# Sequence edits to a minibinder against a phage terminase small subunit

Target, a P27 family phage terminase small subunit from Bacillaceae: MKAPEYFNETATKYFDFVVEELIKIDRLNTTDKPIIEGLAFNLSTMEECQKILLKEGFVLEGLHGKKEHPAVAISMKAQSKVLESFKILGLDASMRLKIDKNEDQQSDFIAALIG

Starting minibinder, 94 residues: SIRNKIINVMAVELIIPDLPSLALVEIELEDGTTYLSQIIIQKSGKMILTSMARSKPGEEYDYDSWFIGLPDDAPEEIREFLDDLGVIDINDNQ

This is the structural model for those sequences.
């Protein structure tokens, strides 16, 4: 299964990662390709928004004082869709996603959450 | 007492090279209210709540009613959950 040609590098990385994880748990179905594409796109959107927000800040100066950066709403919408896609694909709710496999670290956050 | 217990937590963590990790945490309360949280996990281990969406029971998330950090009217159950994890509200982070 291959990512769409129009995917940028980030979305392609997420697509390939999700496909590999679904293969590992024997849940990859070709009919799920549109859902996997949407998941990869929304993950890439969240990462790109995070980069923008870390650089520009979450709050901007507007005409009527301070306002939230537009990337916040975009990120939250993508986040909601990511969680929905995880539920549809049967991925575990506490599943850890690794974008780069150079490091095999267990996150203390997920471990504390699940106990 | 009118406690609204947390009945479900769903979490996904994105580990991105050279960037703080990003955790997505959905918290469901007993009455069906859900909170969708975005948490940055810095390499130091410091965890910062940056954004939160809320959905009323039986409703989908309203993308026009998200918050920067923790909402002022957040239930004590949500506050206690985040505090127990050591998550710092971005509004309190300097």
């Amino acid at each position: 299964m291959k990512a769409p040609e129009y995917f940028n590098e980030t979305a392609t990385k997420y697509f390939d990662f999700v496909v590999e994880e679904l293969i590992k748990i024997d849940r990859l179905n070709t009919t799920d390709k549109p859902i996997i594409e949407g998941l990869a796109f929304n993950l890439s959107t969240m990462e790109e928004c995070q980069k923008i927000l870390l650089k520009e800040g979450f709050v901007l100066e507007g005409l009527h004082g301070k306002k939230e950066h537009p990337a916040v709403a975009i990120s939250m919408k993508a986040q909601s869709k990511v969680l929905e896609s995880f539920k549809i694909l049967g991925l575990d709710a506490s599943m850890r996603l690794k974008i780069d496999k150079n490091e095999d670290q267990q996150s203390d956050f997920i471990a504390a959450l699940i106990g | 007492s009118i406690r609204n217990k947390i009945i479900n937590v769903m979490a996904v963590e994105l580990i991105i090279p050279d960037l703080p990790s990003l955790a997505l945490v959905e918290i469901e309360l007993e009455d069906g209210t859900t909170y969708l949280s975005q948490i940055i996990i810095q390499k130091s281990g410091k965890m910062i709540l940056t954004s939160m969406a809320r959905s009323k029971p039986g409703e989908e998330y309203d993308y026009d009613s998200w918050f920067i950090g923790l909402p002022d009217d957040a239930p004590e159950e949500i506050r206690e959950f985040l505090d127990d994890l050591g998550v710092i509200d971005i509004n309190d982070n300097q």

The binder's strands lie against a helical target surface that includes Met46, Met76, Gln79, Leu83 and Phe86. Binder loops reach target Phe58, Glu68 and Val72, while target Phe109 and Leu113 offer a further hydrophobic patch.

All structures, and all judgments of whether binding rises, falls or holds, are computed rather than measured. Each design is compared with the parent sequence, the best found up to that point.

## 1. Lysine in place of Ile39, tryptophan in place of Thr50

Set against the parent sequence, this variant is a weaker predicted binder. In the parent, Ile39 touches target Phe109 and Thr50 touches target Phe58, but the variant cannot be placed reliably. A charge beside one aromatic ring, or excess bulk beside the other, could be responsible.

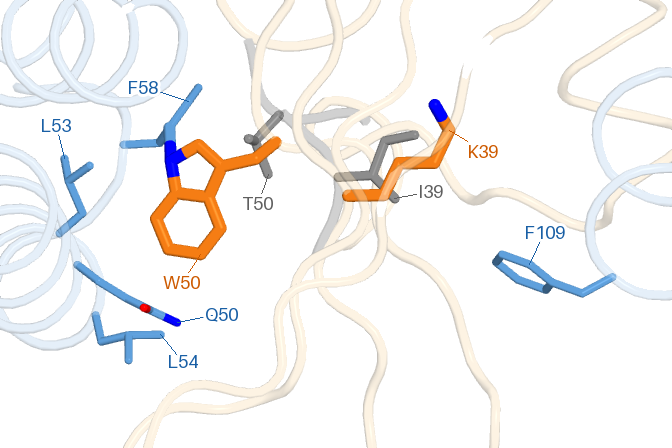
Lysine in place of Ile39 and tryptophan in place of Thr50, with old side chains gray, new ones orange and target residues, including Phe58 and Phe109, blue. In every panel, a dashed line is a polar contact in that particular model; a bond that most other predictions lack is treated as absent in the text.

## 2. Isoleucine in place of Val12

With this edit, the binder is predicted to hold the target far more tightly, and Ile12 is carried forward. Valine, in the first strand, meets target Leu83, Phe86 and Leu97; isoleucine keeps only the first two. Its extra carbon may fill this hydrophobic site better, although the contacts alone do not explain the gain.

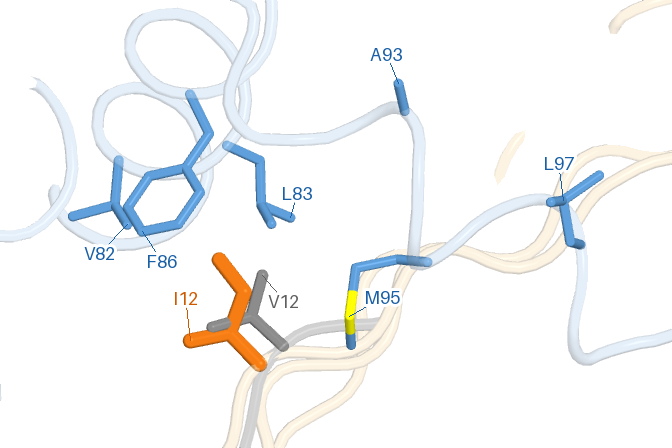
Isoleucine in place of Val12, with target Leu83, Phe86 and Leu97.

## 3. Phenylalanine in place of Glu13, methionine in place of Thr50

This variant is dropped, as its modelled binding is far worse. The parent's Glu13 rests against target Ile110 and its Thr50 against target Phe58. No dependable complex emerges with the larger, nonpolar side chains on these strands, and their effects cannot be separated.

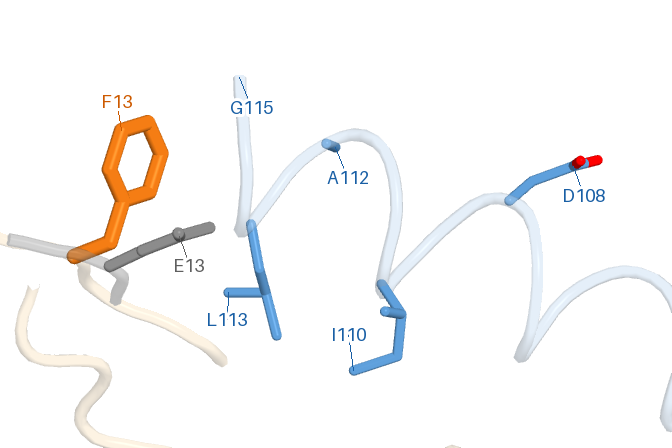
Phenylalanine in place of Glu13, with target Ile110 and Leu113.

## 4. Phenylalanine in place of Glu13, asparagine in place of Ser37

The predicted hold on the target is much looser. Phe13 keeps the contact with target Ile110 and adds Gln106 and Phe109. In the third strand, Asn37 loses the backbone hydrogen bond that serine makes to target Gln79. That loss may matter, but Phe13, common to this design and the previous one, is also suspect.

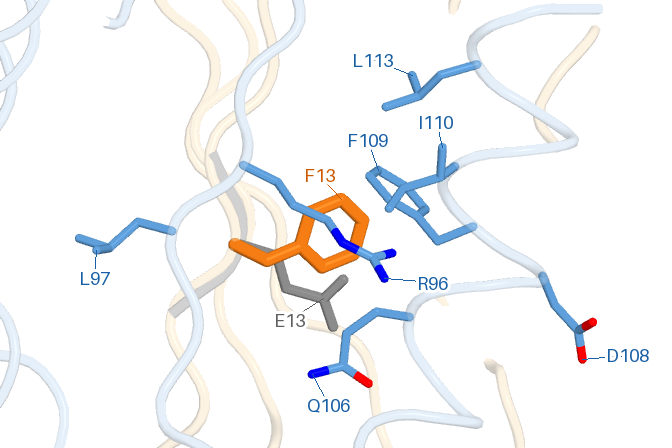
Phenylalanine in place of Glu13, with target Gln106, Phe109 and Ile110.

## 5. Glycine in place of Ala11, phenylalanine in place of Tyr63

The computed verdict is a large loss. Either residue at position 11 only grazes the target, while loop position 63 extends its contact from target Lys77 to Met76 and Ser80 as well. Binder Ser37 loses its bond to target Gln79. Flexible glycine may destabilize the first strand, though this pair does not isolate it.

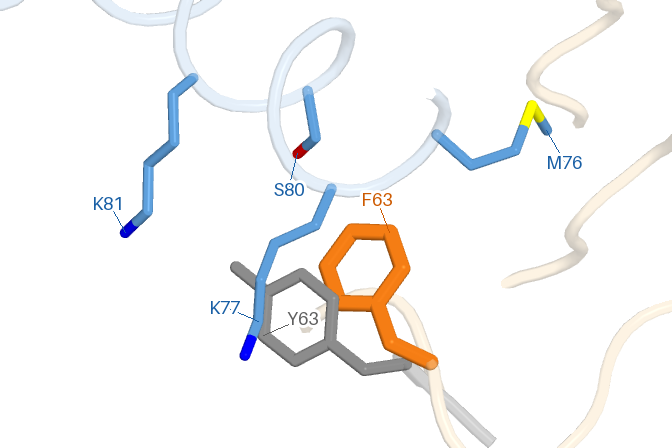
Phenylalanine in place of Tyr63, with target Met76, Lys77 and Ser80.

## 6. Glycine in place of Ser51, threonine in place of Ile68

As a result of these edits, predicted affinity decreases. Gly51 retains little of serine's contact with target Met76. Thr68 forms a hydrogen bond to target Glu68 but gives up isoleucine's contacts with target Val59 and Val72. The new bond apparently fails to repay the lost packing.

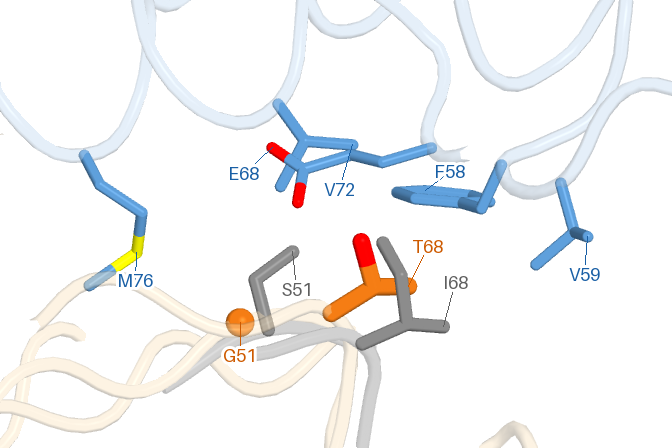
Glycine in place of Ser51 and threonine in place of Ile68, with target Val59, Glu68, Val72 and Met76.

## 7. Serine in place of Pro17

Compared with the parent sequence, this variant is expected to be a weaker binder. The loop proline has no consistent partner, whereas serine hydrogen-bonds to target Asp100, and binder Ala11 and Glu13 gain backbone bonds to target Met95. These additions do not explain the decline; proline's rigidity may be worth more.

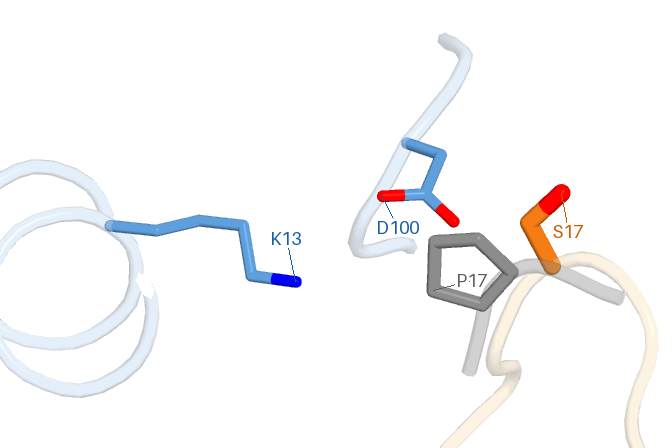
Serine in place of Pro17, with target Lys13 and Asp100.

## 8. Glutamate in place of Ile40, leucine in place of Phe67

With these edits, modelled binding is far tighter, and both enter the parent sequence. Position 40 only brushes target Gln50 and Leu54, before and after. Phe67 has no stable contact, but Leu67 lies against target Glu68, Val72 and Ala73 and makes a backbone hydrogen bond to Glu68. Binder Trp66 shifts from target Ala73 to Val59 and Lys67. A better-seated loop is the likely cause, although neither edit is tested alone.

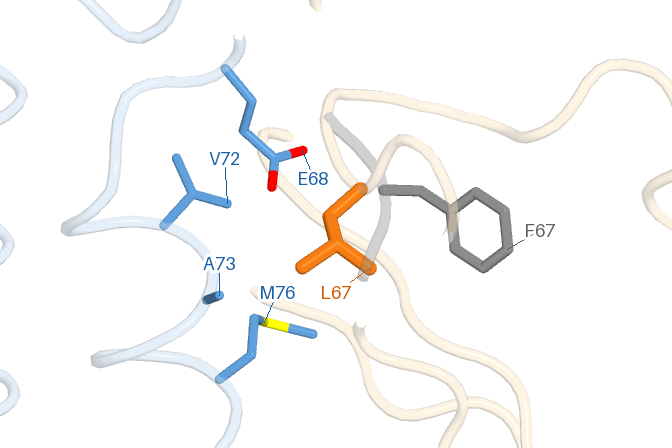
Leucine in place of Phe67, with target Glu68, Val72 and Ala73.

## 9. Serine in place of Gln38, valine in place of Ser51

This variant is set aside, with far worse predicted binding. Gln38 hydrogen-bonds to target Ser75 and Gln79; the shorter serine makes neither bond, and binder Ser37 also loses its link to Gln79. Val51 keeps target Met76 and adds Phe58 and Val72. Loss of the polar network plausibly dominates, though crowding by valine is possible.

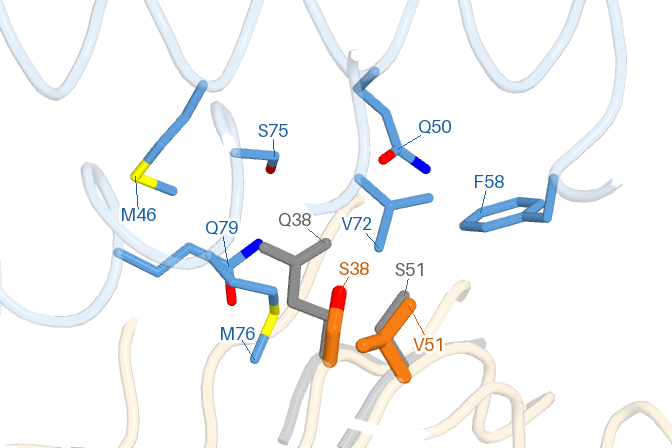
Serine in place of Gln38 and valine in place of Ser51, with target Phe58, Ser75, Met76 and Gln79.

## 10. Arginine in place of Pro17

The computed grip on the target is much looser. Proline lightly touches target Glu47 and Asp100, and arginine settles against Asp100. Despite the complementary charges, binder Ile16, Ser37 and Gln38 lose contacts with target Gln50, Gln79 and Met76, respectively, suggesting a disturbance beyond the loop.

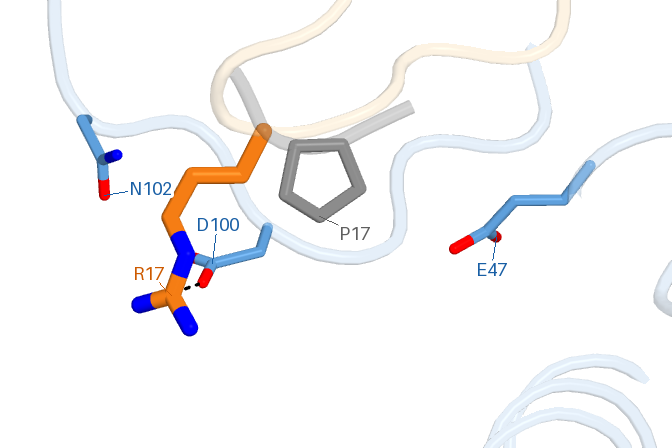
Arginine in place of Pro17, with target Glu47, Asp100 and Asn102.

## 11. Serine in place of Pro17 in the current parent sequence

The prediction is again a loss. Serine hydrogen-bonds to target Asp100, which proline only skims, and nearby contacts rearrange: binder Leu19 trades target Leu54 for Gln50. Both replacements tried here are consistent with proline holding the loop in a useful shape.

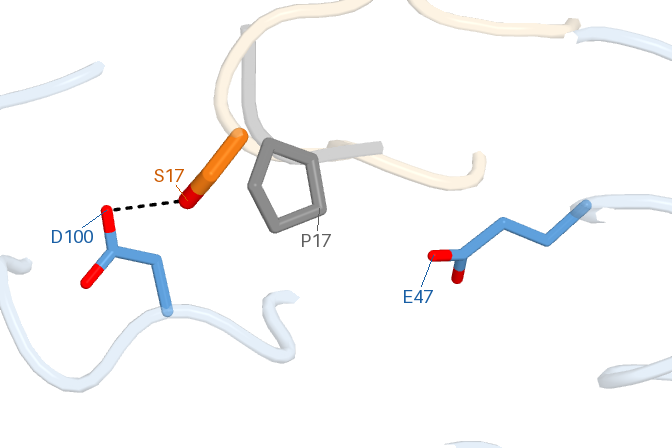
Serine in place of Pro17, with target Glu47 and Asp100.

## 12. Glycine in place of Ala11, isoleucine in place of Phe81

Following these edits, expected affinity falls sharply. In the parent, the helix residue Phe81 rests on target Leu113, which Ala11 also grazes. The variant has no reliable bound arrangement, so a more flexible strand and lost aromatic packing both remain possible causes.

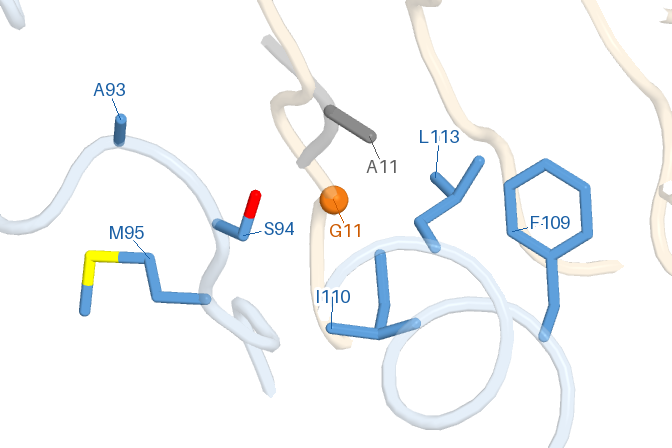
Glycine in place of Ala11, overlaid on the parent's pose, with target Met95, Ile110 and Leu113.

## 13. Phenylalanine in place of Tyr63

This variant is predicted to be about equivalent to the parent sequence, which is retained. Both rings lie against target Met76 and Lys77, so the hydroxyl appears dispensable. This points toward Gly11 as the liability in design 5, although the parent has since changed.

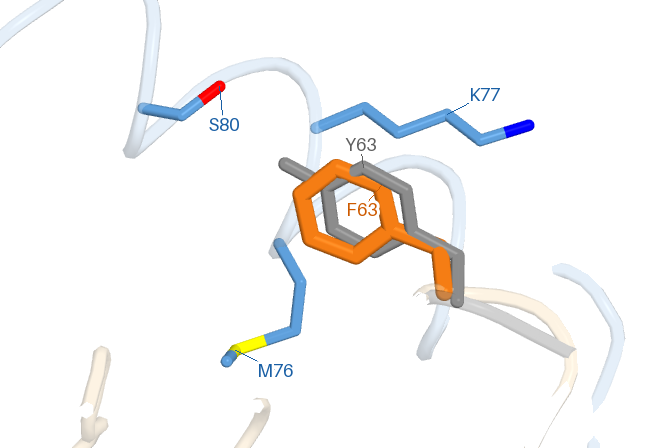
Phenylalanine in place of Tyr63, with target Met76, Lys77 and Ser80.

## 14. Valine in place of Ile16

With valine here, the design is modelled to bind much like the parent sequence and is not adopted. The smaller loop residue keeps target Glu47 but loses Gln50. Binder Leu19 and Pro20 pick up contacts with that glutamine, perhaps compensating.

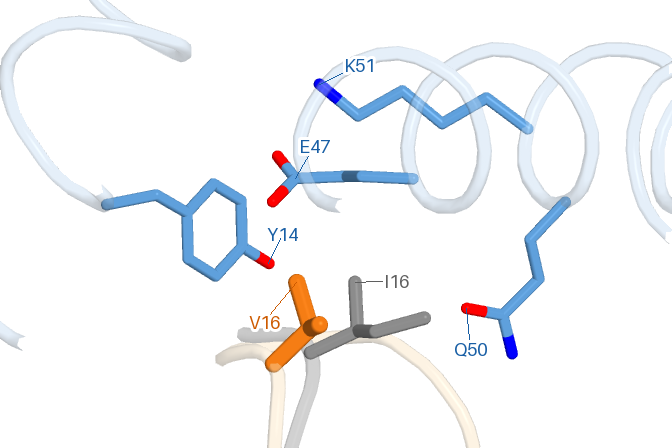
Valine in place of Ile16, with target Glu47 and Gln50.

## 15. Glycine in place of Tyr63

This variant is dropped for worse predicted binding. Glycine loses the ring's contacts with target Met76 and Lys77 and only brushes Ala73. Binder Tyr61 takes up both partners, but binder Leu36 loses target Met76 and Gln79. Since phenylalanine is tolerated, the ring's bulk seems to be what matters.

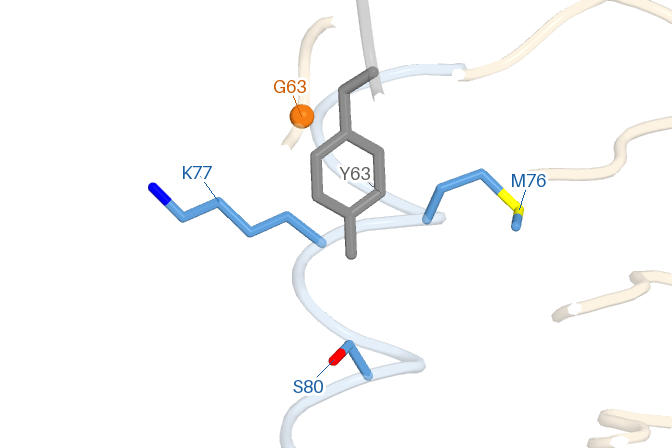
Glycine in place of Tyr63, with target Met76, Lys77 and Ser80.

## 16. Aspartate in place of Glu13, alanine in place of Val25

The predicted hold is neither appreciably tighter nor looser, and the parent sequence stands. Asp13 loses glutamate's contact with target Ile110, while Ala25, in the second strand, still reaches target Phe109. Both positions appear to tolerate a shorter side chain of similar chemistry.

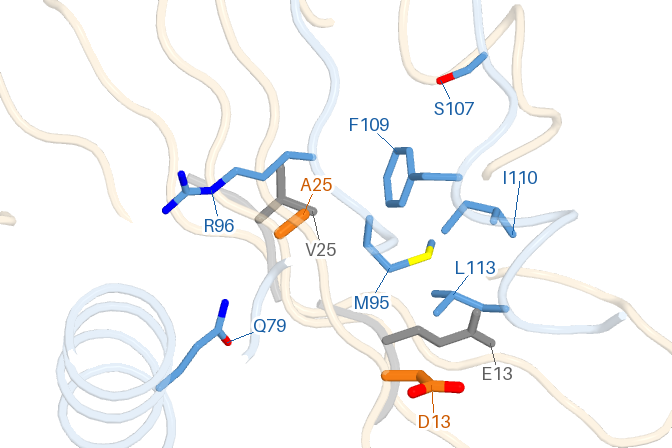
Aspartate in place of Glu13 and alanine in place of Val25, with target Phe109 and Ile110.

## The final design and what the target favors

Design 8 is best overall, with far better predicted binding than the start. It carries isoleucine in place of Val12, glutamate in place of Ile40 and leucine in place of Phe67.

Final sequence: SIRNKIINVMAIELIIPDLPSLALVEIELEDGTTYLSQIEIQKSGKMILTSMARSKPGEEYDYDSWLIGLPDDAPEEIREFLDDLGVIDINDNQ

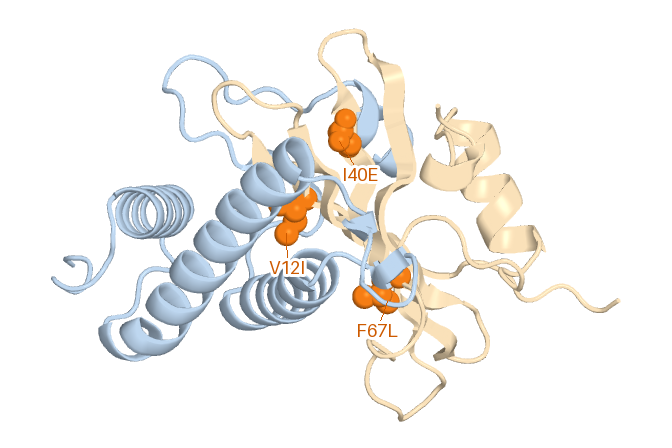
The final complex, with the target pale blue, the binder pale orange and side chains that differ from the start as orange spheres.

The predictions favor aliphatic side chains on two helical patches: binder Ile12 against target Leu83 and Phe86, and binder Leu67 (introduced with Glu40) and Ile68 around target Val72. They also favor an aromatic ring at binder position 63 against target Met76 and Lys77, proline at 17, and a polar residue at 38 long enough to bond with target Ser75 and Gln79. Hydrophobic binder residues, including Val25, Phe81 and Leu85, cover target Phe109 and Leu113, and binder Glu26 keeps an untested salt bridge to target Lys87.

Conservative shortening at binder positions 13, 16 and 25 is tolerated. The predictions disfavor replacing Pro17 with serine or arginine, and removing the ring at 63. On evidence from paired edits only, they also disfavor glycine at 11, phenylalanine at 13 and bulky residues at 50. An added hydrogen bond appears to be a poor trade when it costs existing packing or loop rigidity.